Interviewer: The site on SlyA, a MarR-family transcriptional regulator from Shimia, poses a mixed problem. Greasy helix surface lies close to acidic and other polar side chains, so a binder has to bury hydrophobic groups in one place and satisfy charge and hydrogen bonds in another. The binder is a nanobody, and these are the two starting sequences.

Target, SlyA: MAKSPKIFLLMNRAHAAMTRAVEQKTQALAGLSMPQLGVLALLSQKDGQAVSDMAQALSMRKSSLSGLIDRMGERGFVRRMRGAEDGRIVRIFLEPSALDLVRRVDPLVRTANARLLDGFTEAEQAVIGRFLMHIADQAEEIIAAVPVSEQEKAE
Starting nanobody: QVQLVESGGGSVQAGGSLRLSCAASGQTDSIGYMGWFRQAPGKEREGVAALNTYSGRTYYADSVKGRFTVSLDNAKNTVYLQMNSLKPEDTALYYCAALLLFYKPRRLGNNYNYWGQGTQVTVSA

The two are predicted to dock like this:
Amino acid sequence: MAKSPKIFLLMNRAHAAMTRAVEQKTQALAGLSMPQLGVLALLSQKDGQAVSDMAQALSMRKSSLSGLIDRMGERGFVRRMRGAEDGRIVRIFLEPSALDLVRRVDPLVRTANARLLDGFTEAEQAVIGRFLMHIADQAEEIIAAVPVSEQEKAE
Amino acid sequence: QVQLVESGGGSVQAGGSLRLSCAASGQTDSIGYMGWFRQAPGKEREGVAALNTYSGRTYYADSVKGRFTVSLDNAKNTVYLQMNSLKPEDTALYYCAALLLFYKPRRLGNNYNYWGQGTQVTVSA
């Protein structure tokens, strides 16, 4: 029997399950929390990012991220630097120990991603990616456009 | 790490067409958006067109709507800008840019992570 998927419920359940599993794996491997893993993931893609940009990318308050950065700095994973060309902007860089950690973790993340996609064809995987990015990009606009019955009656 | 190389620039008379290409290499599966920007002498760089690499949704500046088309060839990791009905006002250095999956573009804003070296487009009257 074909069913229309309940997007809100399924995404919430999937996210919770994935978050729990990743956190258990990374805690056992390297003592990393999910927020710390997020910082490493961002900086491994592009080093030297501004704290404000990283906070937006990670959906964190800037103050919470600053505290996390301080704790990661105490572990020798990152450093804060002011830009030579714009001294007002503080940028975060990976230390060599964090770069080595990222290199060890990256194959595990890639393997986990591939296993999560097992059982889906290439075409299905493309649709999954298209759907997830569509929601990430458009959900706020789409949901905002849903009429509220009280407002519809007033028109 | 992502590298972007533009090509296809050149000179053309008003009303003509050009197609720009931007080949992406490196960790391209981390790219959520690709965009085209341009900068004329003495002006600020402005967004021209952008594309969501997963959904295919496109965005255009009002000044180029109906004349420019952005598209993606996933097999070649290449984004194109088809520029038709070119005007002298379109003369600029055109840049390709890429934005990581973690970020959302600010419409056609300049918050992109990676930039190419640019390719010159010159439209004569």
């Amino acid at each position: 029997m074909a069913k229309s998927p309940k997007i809100f419920l399924l995404m919430n359940r999937a996210h919770a399950a994935m978050t729990r599993a990743v956190e258990q794996k990374t805690q056992a491997l390297a003592g990393l929390s999910m927020p710390q893993l997020g910082v490493l993931a961002l900086l491994s893609q592009k080093d030297g990012q501004a704290v404000s940009d990283m906070a937006q990318a990670l959906s964190m308050r800037k103050s919470s991220l600053s505290g996390l950065i301080d704790r990661m700095g105490e572990r020798g994973f990152v450093r804060r630097m002011r830009g030579a060309e714009d001294g007002r902007i503080v940028r975060i860089f990976l230390e060599p120990s964090a770069l080595d950690l990222v290199r060890r973790v990256d194959p595990l993340v890639r393997t986990a991603n591939a296993r999560l996609l097992d059982g889906f064809t290439e075409a299905e995987q493309a649709v999954i990616g298209r759907f997830l990015m569509h929601i990430a990009d458009q959900a706020e606009e789409i949901i905002a456009a849903v009429p509220v019955s009280e407002q519809e009656k007033a028109e | 790490q992502v590298q972007l190389v533009e090509s296809g620039g050149g000179s053309v008379q008003a009303g003509g067409s050009l197609r720009l290409s931007c080949a992406a290499s490196g960790q391209t599966d981390s790219i959520g958006y690709m965009g085209w920007f341009r900068q004329a002498p003495g002006k600020e760089r402005e967004g021209v067109a952008a594309l969501n690499t997963y959904s295919g949704r496109t965005y255009y500046a009002d000044s180029v709507k109906g004349r420019f088309t952005v598209s993606l060839d996933n097999a070649k990791n290449t984004v194109y800008l088809q520029m038709n009905s070119l005007k002298p006002e379109d003369t600029a250095l055109y840049y390709c840019a890429a934005l990581l999956l973690f970020y959302k573009p600010r419409r056609l804003g300049n918050n992109y992570n990676y930039w190419g070296q640019g390719t010159q487009v010159t439209v004569s009257a």

How does the starting design divide that work?

Designer: CDR3 takes the greasy part: the binder's F102 packs on the target's A41 and L42, Y103 on D53 and A57, and L101 on M133. CDR2 and CDR1 face the polar part, where the binder's Y33 and Y59 hydrogen-bond to the target's D137 and R57 to Q138. Every structure here is a model, and every verdict on binding is a prediction drawn from that modelled interface, not a measurement.

Interviewer: The first mutant combines S30N and L101K, in CDR1 and CDR3, with S55N in CDR2. Is it deleterious to binding of the target?

Designer: Yes, strongly so by prediction, and the starting design remains the incumbent. L101 packs on the target's M133, while S30 and S55 make only slight contact with Q45 and R130. The mutant has no reliable modelled pose, so its new contacts can't be read. A likely contributor is L101K, which sets a charged side chain against a hydrophobic methionine.

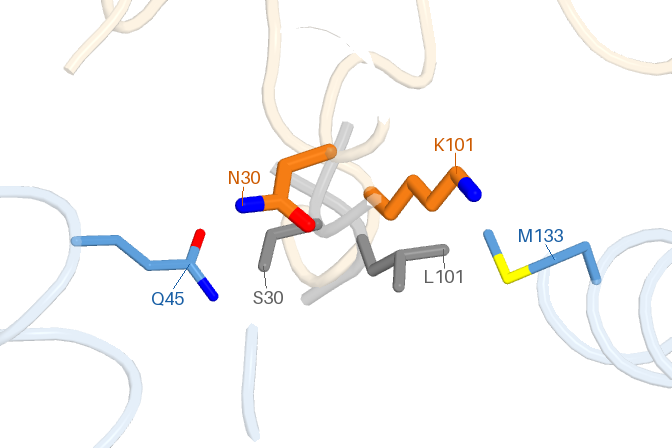
Binder mutations L101K and S30N near target residues Q45 and M133, with the old side chains gray, the new ones orange and the target's residues blue. In every panel, a dashed line is a polar contact in that particular model; the text goes by what most predictions agree on, which may be fewer bonds.

Interviewer: Next, R57K and Y59S in CDR2 with L100Y in CDR3. Keep the mutant or drop it?

Designer: Drop it; binding is predicted to suffer, and the incumbent stands. R57 loses its hydrogen bond to the target's Q138, K57 keeping only a faint contact there. S59 loses the bond Y59 makes to D137. Y100 still packs on Q45, as L100 does. The lost polar contacts in CDR2 probably matter, though the three mutations aren't separated.

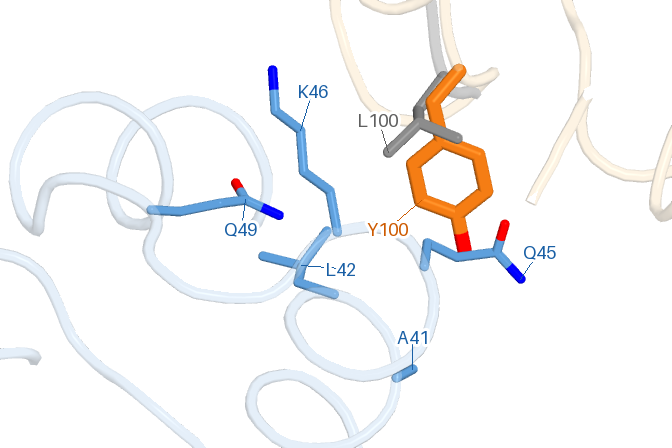
Binder mutation L100Y near target residues A41, L42, Q45, K46 and Q49.

Interviewer: Now G32L and Y33V in CDR1, with S55D and R57N in CDR2. Does this mutant lose affinity for the target?

Designer: Yes, a large loss is predicted, and the incumbent is unchanged. Y33 packs on the target's M133 and D137 and hydrogen-bonds to D137, R57 bonds to Q138, and G32 and S55 contribute little. No trustworthy pose shows what replaces these contacts. V33 gives up an aromatic ring, which may be part of the cost, but four mutations share the blame.

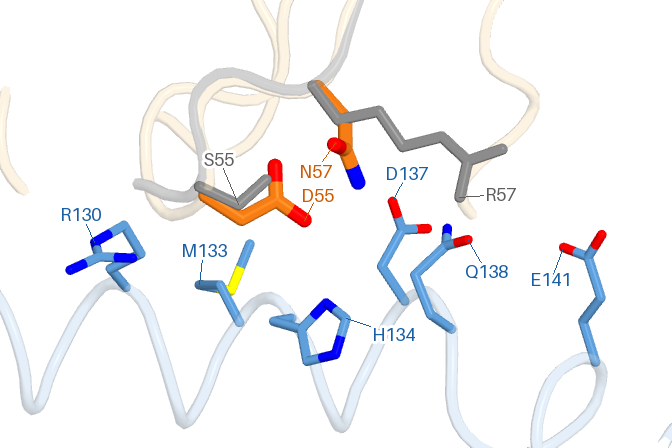
Binder mutations R57N and S55D, laid onto the earlier design's pose, near target residues R130, M133, H134, D137, Q138 and E141.

Interviewer: S30T, Y54M, L100S and K104N come together. Is this mutant worse at binding the target than the incumbent?

Designer: Yes, it is predicted to be worse, so the incumbent stays. In the incumbent, Y54 packs on the target's G129 and M133, L100 on Q45, and K104 on D137, whose backbone it also hydrogen-bonds; S30 just grazes Q45. The mutant's own contacts are too uncertain to read. K104N removes a positive charge beside an acidic residue, one plausible cost among four.

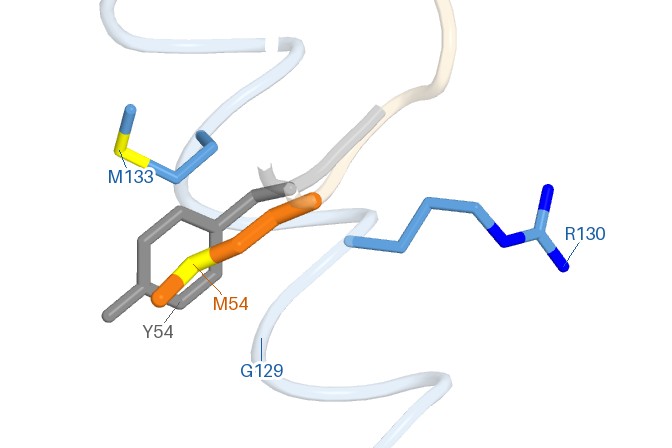
Binder mutation Y54M near target residues G129, R130 and M133.

Interviewer: S55Y and R57I in CDR2, L101Y and Y103Q in CDR3. Is that deleterious?

Designer: Yes, severely, according to the prediction; the incumbent holds. It loses the dependable contacts of R57 with the target's Q138, L101 with M133, and Y103 with Q49, D53 and A57, and the model offers no firm replacements. Y103Q swaps an aromatic ring for a polar chain near A57, which probably weakens the greasy contact. The separate shares are unknown.

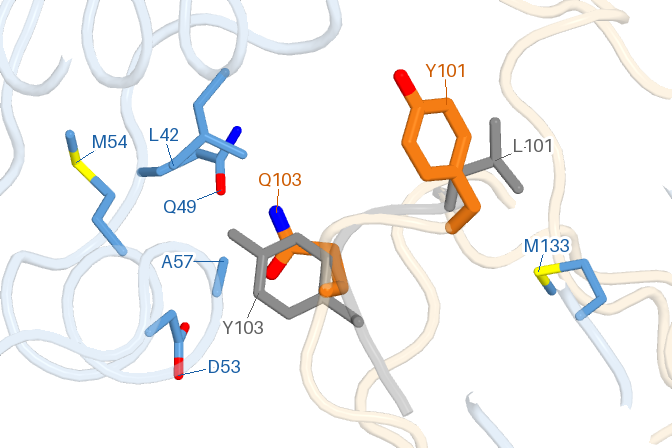
Binder mutations Y103Q and L101Y, laid onto the earlier design's pose, near target residues L42, Q49, D53, M54, A57 and M133.

Interviewer: A single mutation, S30G in CDR1. Keep it or drop it?

Designer: Either way; predicted binding doesn't shift, and the incumbent is left as it is. S30 touches the target's Q45 only lightly, and so does G30. The serine's small polar side chain seems to add little here.

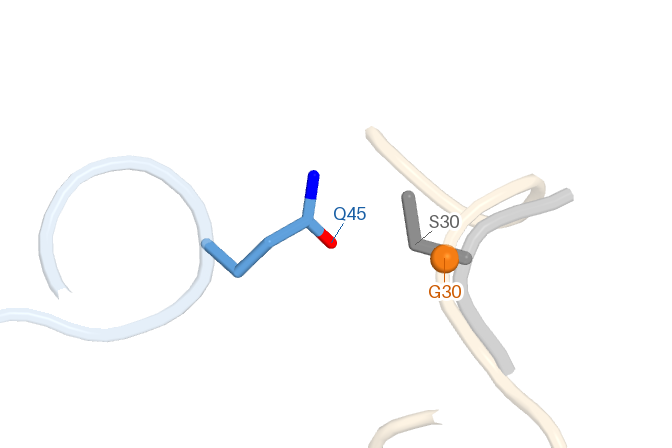
Binder mutation S30G near target residue Q45.

Interviewer: D29S in CDR1 joins L101V, F102W and Y103F in CDR3. Does the mutant lose affinity?

Designer: No, it is predicted to gain affinity, and it becomes the new incumbent. W102 still packs on the target's A41 and L42, now reaches Q45 and L58 too, and hydrogen-bonds to Q45. F103 gives up Y103's bond to Q49 but adds packing on L42. V101 keeps M133, and residue 29 touches nothing steadily before or after. Nearby, K104 trades its bond to D137's backbone for a salt bridge with E140. The larger aromatic surface of W102 likely helps, but the four mutations arrive together.

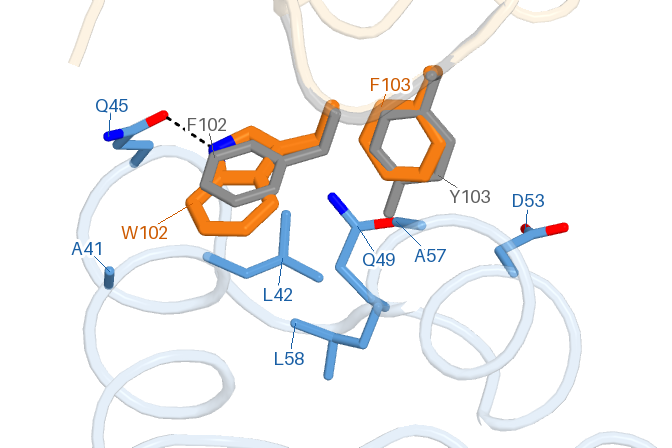
Binder mutations F102W and Y103F near target residues A41, L42, Q45, Q49, D53, A57 and L58.

Interviewer: On that background, S30D, L100A and W102T. Is the mutant worse than the incumbent?

Designer: Yes, worse by prediction, so the incumbent stays. D30 gains a salt bridge with the target's R110, and A100 still packs on Q45. But T102 keeps only weak contacts with L42, Q45 and A57, and the model also loses F103's packing on D53, K104's salt bridge with E140 and N113's backbone bond to K46. Threonine is much smaller than tryptophan, so W102T is the likeliest source of the loss, though not an isolated one.

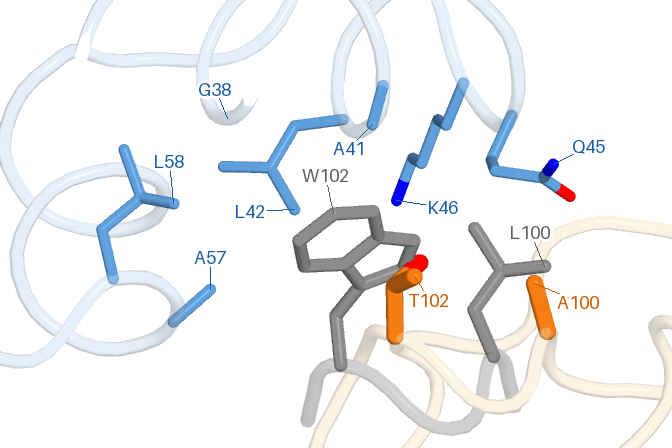
Binder mutations W102T and L100A near target residues G38, A41, L42, Q45, K46, A57 and L58.

Interviewer: Y33F, S55A and R57H, across CDR1 and CDR2. Deleterious?

Designer: No; the set is predicted to be advantageous and becomes the incumbent. F33 loses Y33's hydrogen bond to the target's D137 and its packing on M133, yet still packs on D137. A55 now packs on H134. H57 hydrogen-bonds to H134, D137 and Q138, where R57 bonded only to Q138. N52 gains a bond to M133's backbone, and Y59 one to Q138. The broader polar network probably outweighs the lost tyrosine bond, though credit belongs to the set.

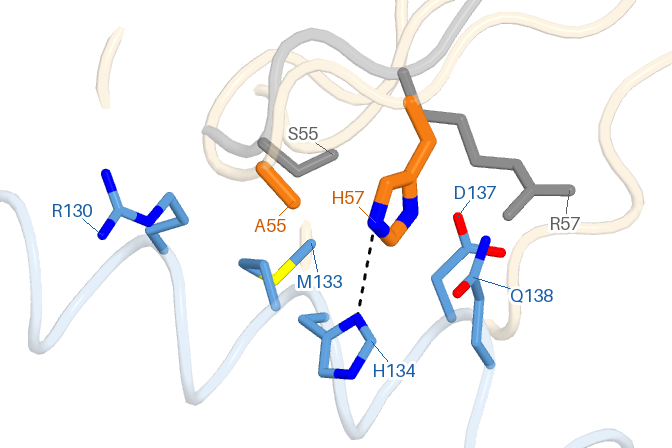
Binder mutations R57H and S55A near target residues R130, M133, H134, D137 and Q138.

Interviewer: F33A, Y54F and W102Y. Keep or drop?

Designer: Drop it; predicted binding suffers badly, and the incumbent remains. At stake are F33's packing on the target's D137, Y54's on G129 and M133, and W102's broad contact with A41, L42, Q45 and L58. No new contact can be trusted. F33A removes a whole ring, a plausible cost, but the mutations aren't separated.

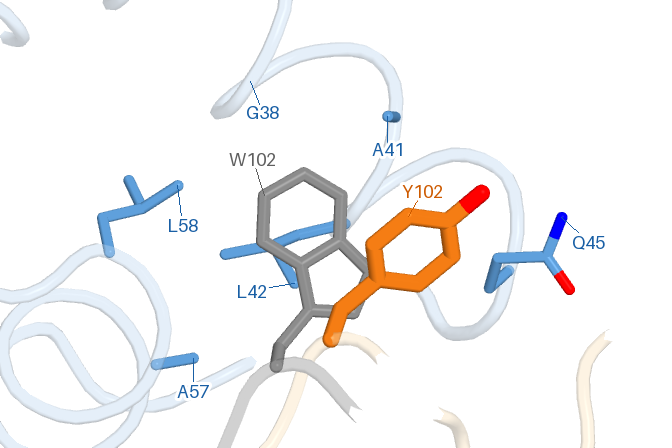
Binder mutation W102Y near target residues G38, A41, L42, Q45, A57 and L58.

Interviewer: Y59H alone, in CDR2. Does it lose affinity?

Designer: Yes, a loss is predicted, and the incumbent stands. Y59 hydrogen-bonds to the target's D137 and Q138 and packs on D137; H59 holds no steady contact. F33 picks up M133, but N52's bond to M133's backbone, P105's packing on D137 and R107's bond to D137's backbone all vanish. With only one mutation, the loss traces to this position: histidine doesn't replace the tyrosine's contacts.

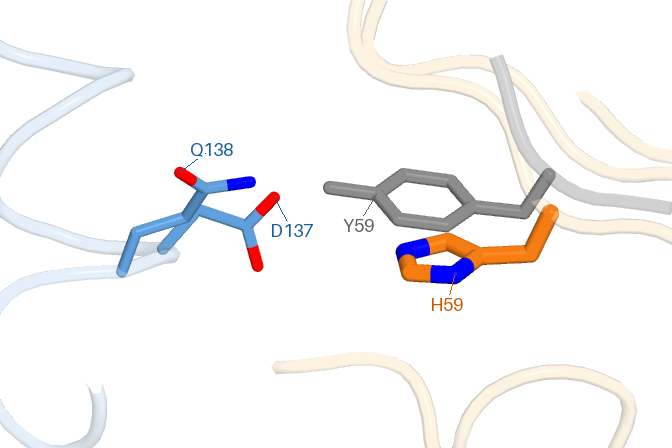
Binder mutation Y59H near target residues D137 and Q138.

Interviewer: N52P, Y54W and Y59H in CDR2, plus R107Y in CDR3. Worse than the incumbent?

Designer: Yes, far worse by prediction; the incumbent is kept. Y59H is already costly alone. Here N52's bonds to the target's D137 and M133's backbone are also at risk, as are Y54's packing and R107's salt bridges with D137 and E141. The mutant's pose is unreliable. R107Y removes a positive charge facing two acids, a likely further cost.

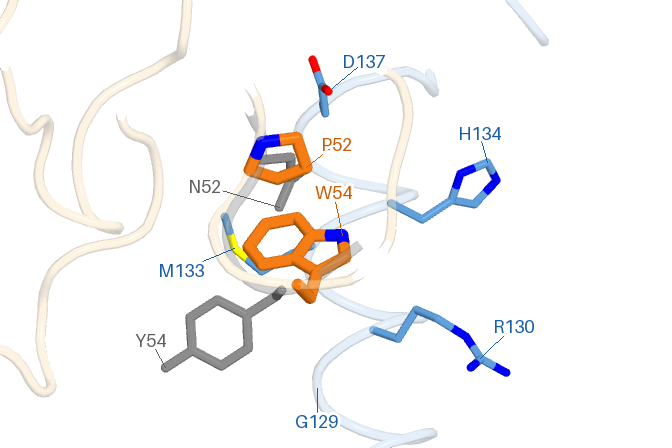
Binder mutations Y54W and N52P, laid onto the earlier design's pose, near target residues G129, R130, M133, H134 and D137.

Interviewer: N52D, Y54F and F103S. Is this one deleterious?

Designer: Yes, heavily so in the prediction, leaving the incumbent in place. N52 bonds to the target's D137, Y54 packs on G129 and M133, and F103 on L42, D53 and A57. None of these survives in a dependable model. N52D brings a negative charge towards an aspartate, which probably repels, but the other two mutations may matter as well.

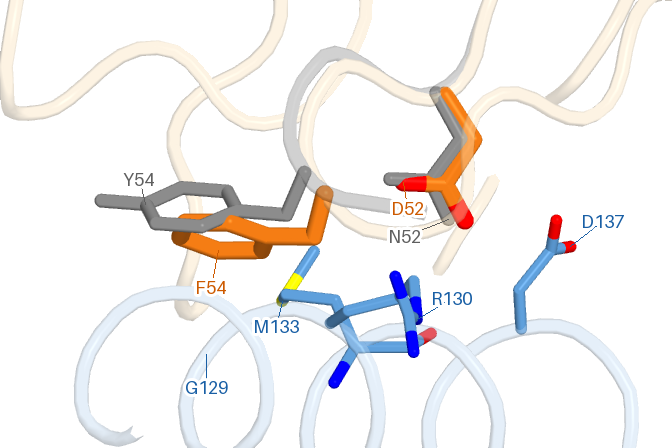
Binder mutations Y54F and N52D, laid onto the earlier design's pose, near target residues G129, R130, M133 and D137.

Interviewer: F33W, F103N and R107K. Keep or drop?

Designer: Drop it; a large loss is predicted, and the incumbent stays. F33 packs on the target's D137, F103 on L42, D53 and A57, and R107 pairs with D137 and E141. The new contacts can't be resolved. K107 keeps the positive charge, so charge alone doesn't explain the result; F103N, polar where a ring was buried, is one suspect.

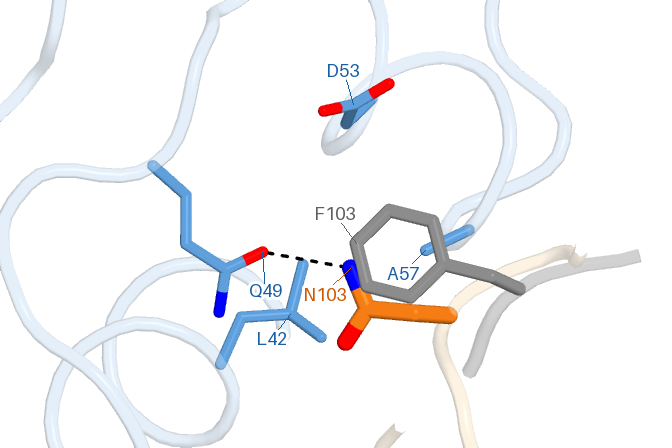
Binder mutation F103N near target residues L42, Q49, D53 and A57.

Interviewer: G32D, L100I and R107L. Does affinity fall?

Designer: Yes, sharply by prediction, and the incumbent is retained. G32 and L100 make only light contacts, with the target's M133 and with Q45 and K46. R107 does more, through salt bridges with D137 and E141. R107L discards that charge, the likeliest cost, though there is no sound pose to confirm it.

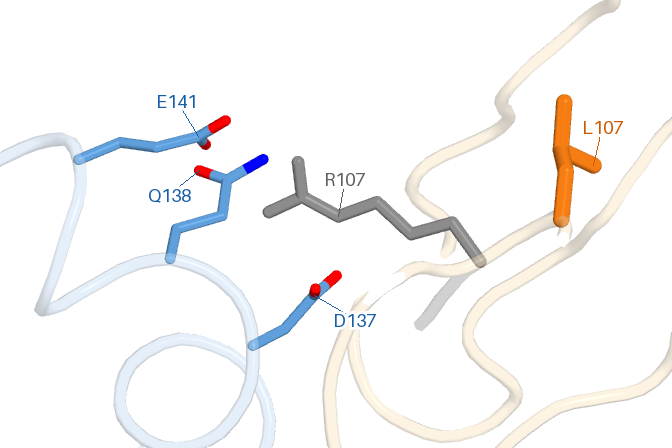
Binder mutation R107L, laid onto the earlier design's pose, near target residues D137, Q138 and E141.

Interviewer: I31L alone, in CDR1. Is it worse than the incumbent?

Designer: No, it is predicted to be better, and it becomes the incumbent. Neither I31 nor L31 has a steady contact with the target, so the contacts don't explain the gain.

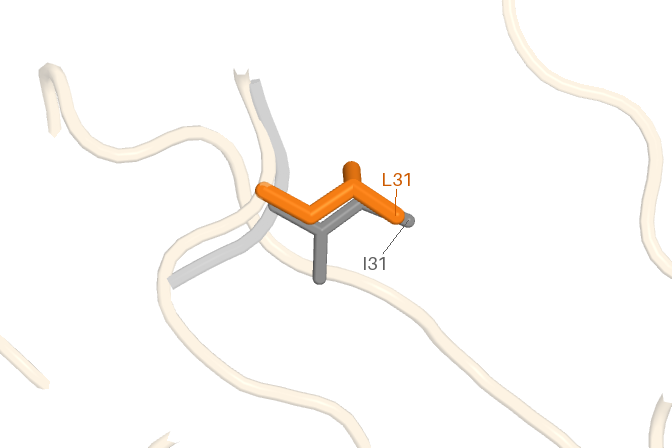
Binder mutation I31L, with no target residue close enough to be drawn.

Interviewer: F33H, Y54Q, Y59L and W102Y. Deleterious?

Designer: Yes, very much so by prediction; the incumbent survives. The mutations touch F33 and Y59, both on the target's D137, Y54 on G129 and M133, and W102 on A41, L42, Q45 and L58. No clear pose emerges. Y59L can't hydrogen-bond through its side chain, a probable cost, but it isn't isolated.

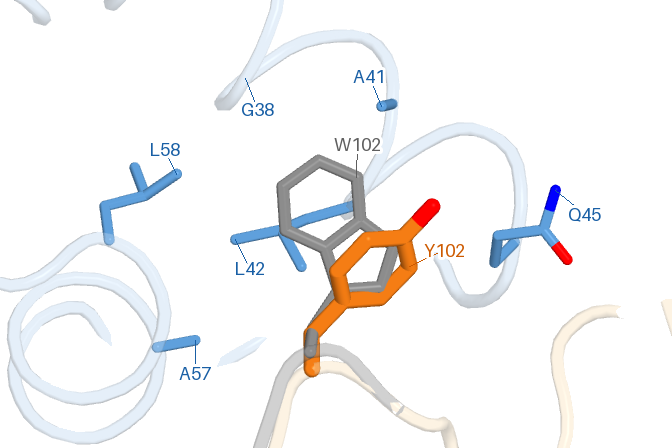
Binder mutation W102Y near target residues G38, A41, L42, Q45, A57 and L58.

Interviewer: Which design finishes as the overall best?

Designer: The I31L mutant, which also carries D29S, Y33F, S55A, R57H, L101V, F102W and Y103F. It is predicted to bind far better than the starting design, with a confident modelled interface.

Final nanobody: QVQLVESGGGSVQAGGSLRLSCAASGQTSSLGFMGWFRQAPGKEREGVAALNTYAGHTYYADSVKGRFTVSLDNAKNTVYLQMNSLKPEDTALYYCAALLVWFKPRRLGNNYNYWGQGTQVTVSA

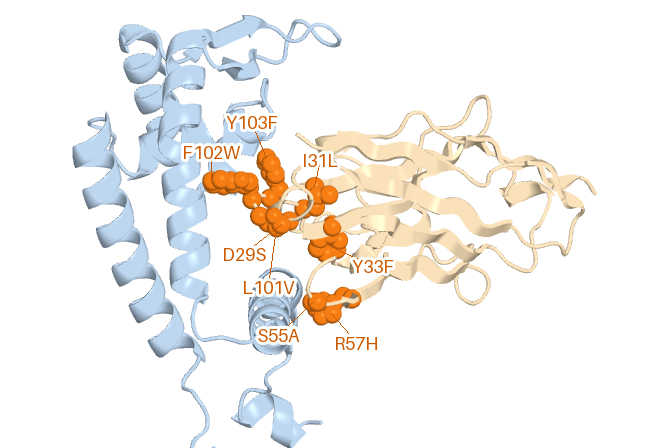
The whole final complex, with the target pale blue, the binder pale orange and the side chains that differ from the start as orange spheres.

Interviewer: So what does this target want from a binder?

Designer: For the greasy surface around the target's A41, L42, A57 and L58, the predictions favor large aromatics in CDR3: W102 and F103. Smaller or polar replacements there appear only in losing mutants, and so does W102Y. Against M133 they favor an aliphatic residue at 101; lysine and tyrosine both sit in losing sets.

Around D137, Q138 and E141, they favor hydrogen-bonding side chains and positive charge: N52, H57, Y59 and R107. Y59 has the clearest support, because Y59H loses on its own. R107K also falls in a losing set, so arginine is the safer choice, if not a proven need. F33 and Y54 are best left alone, since every change tried from them loses, always in company.

What to avoid is charge against M133, extra negative charge near D137, and loss of the CDR3 rings. Position 30 tolerates glycine, and L31 helps for reasons the contacts don't show.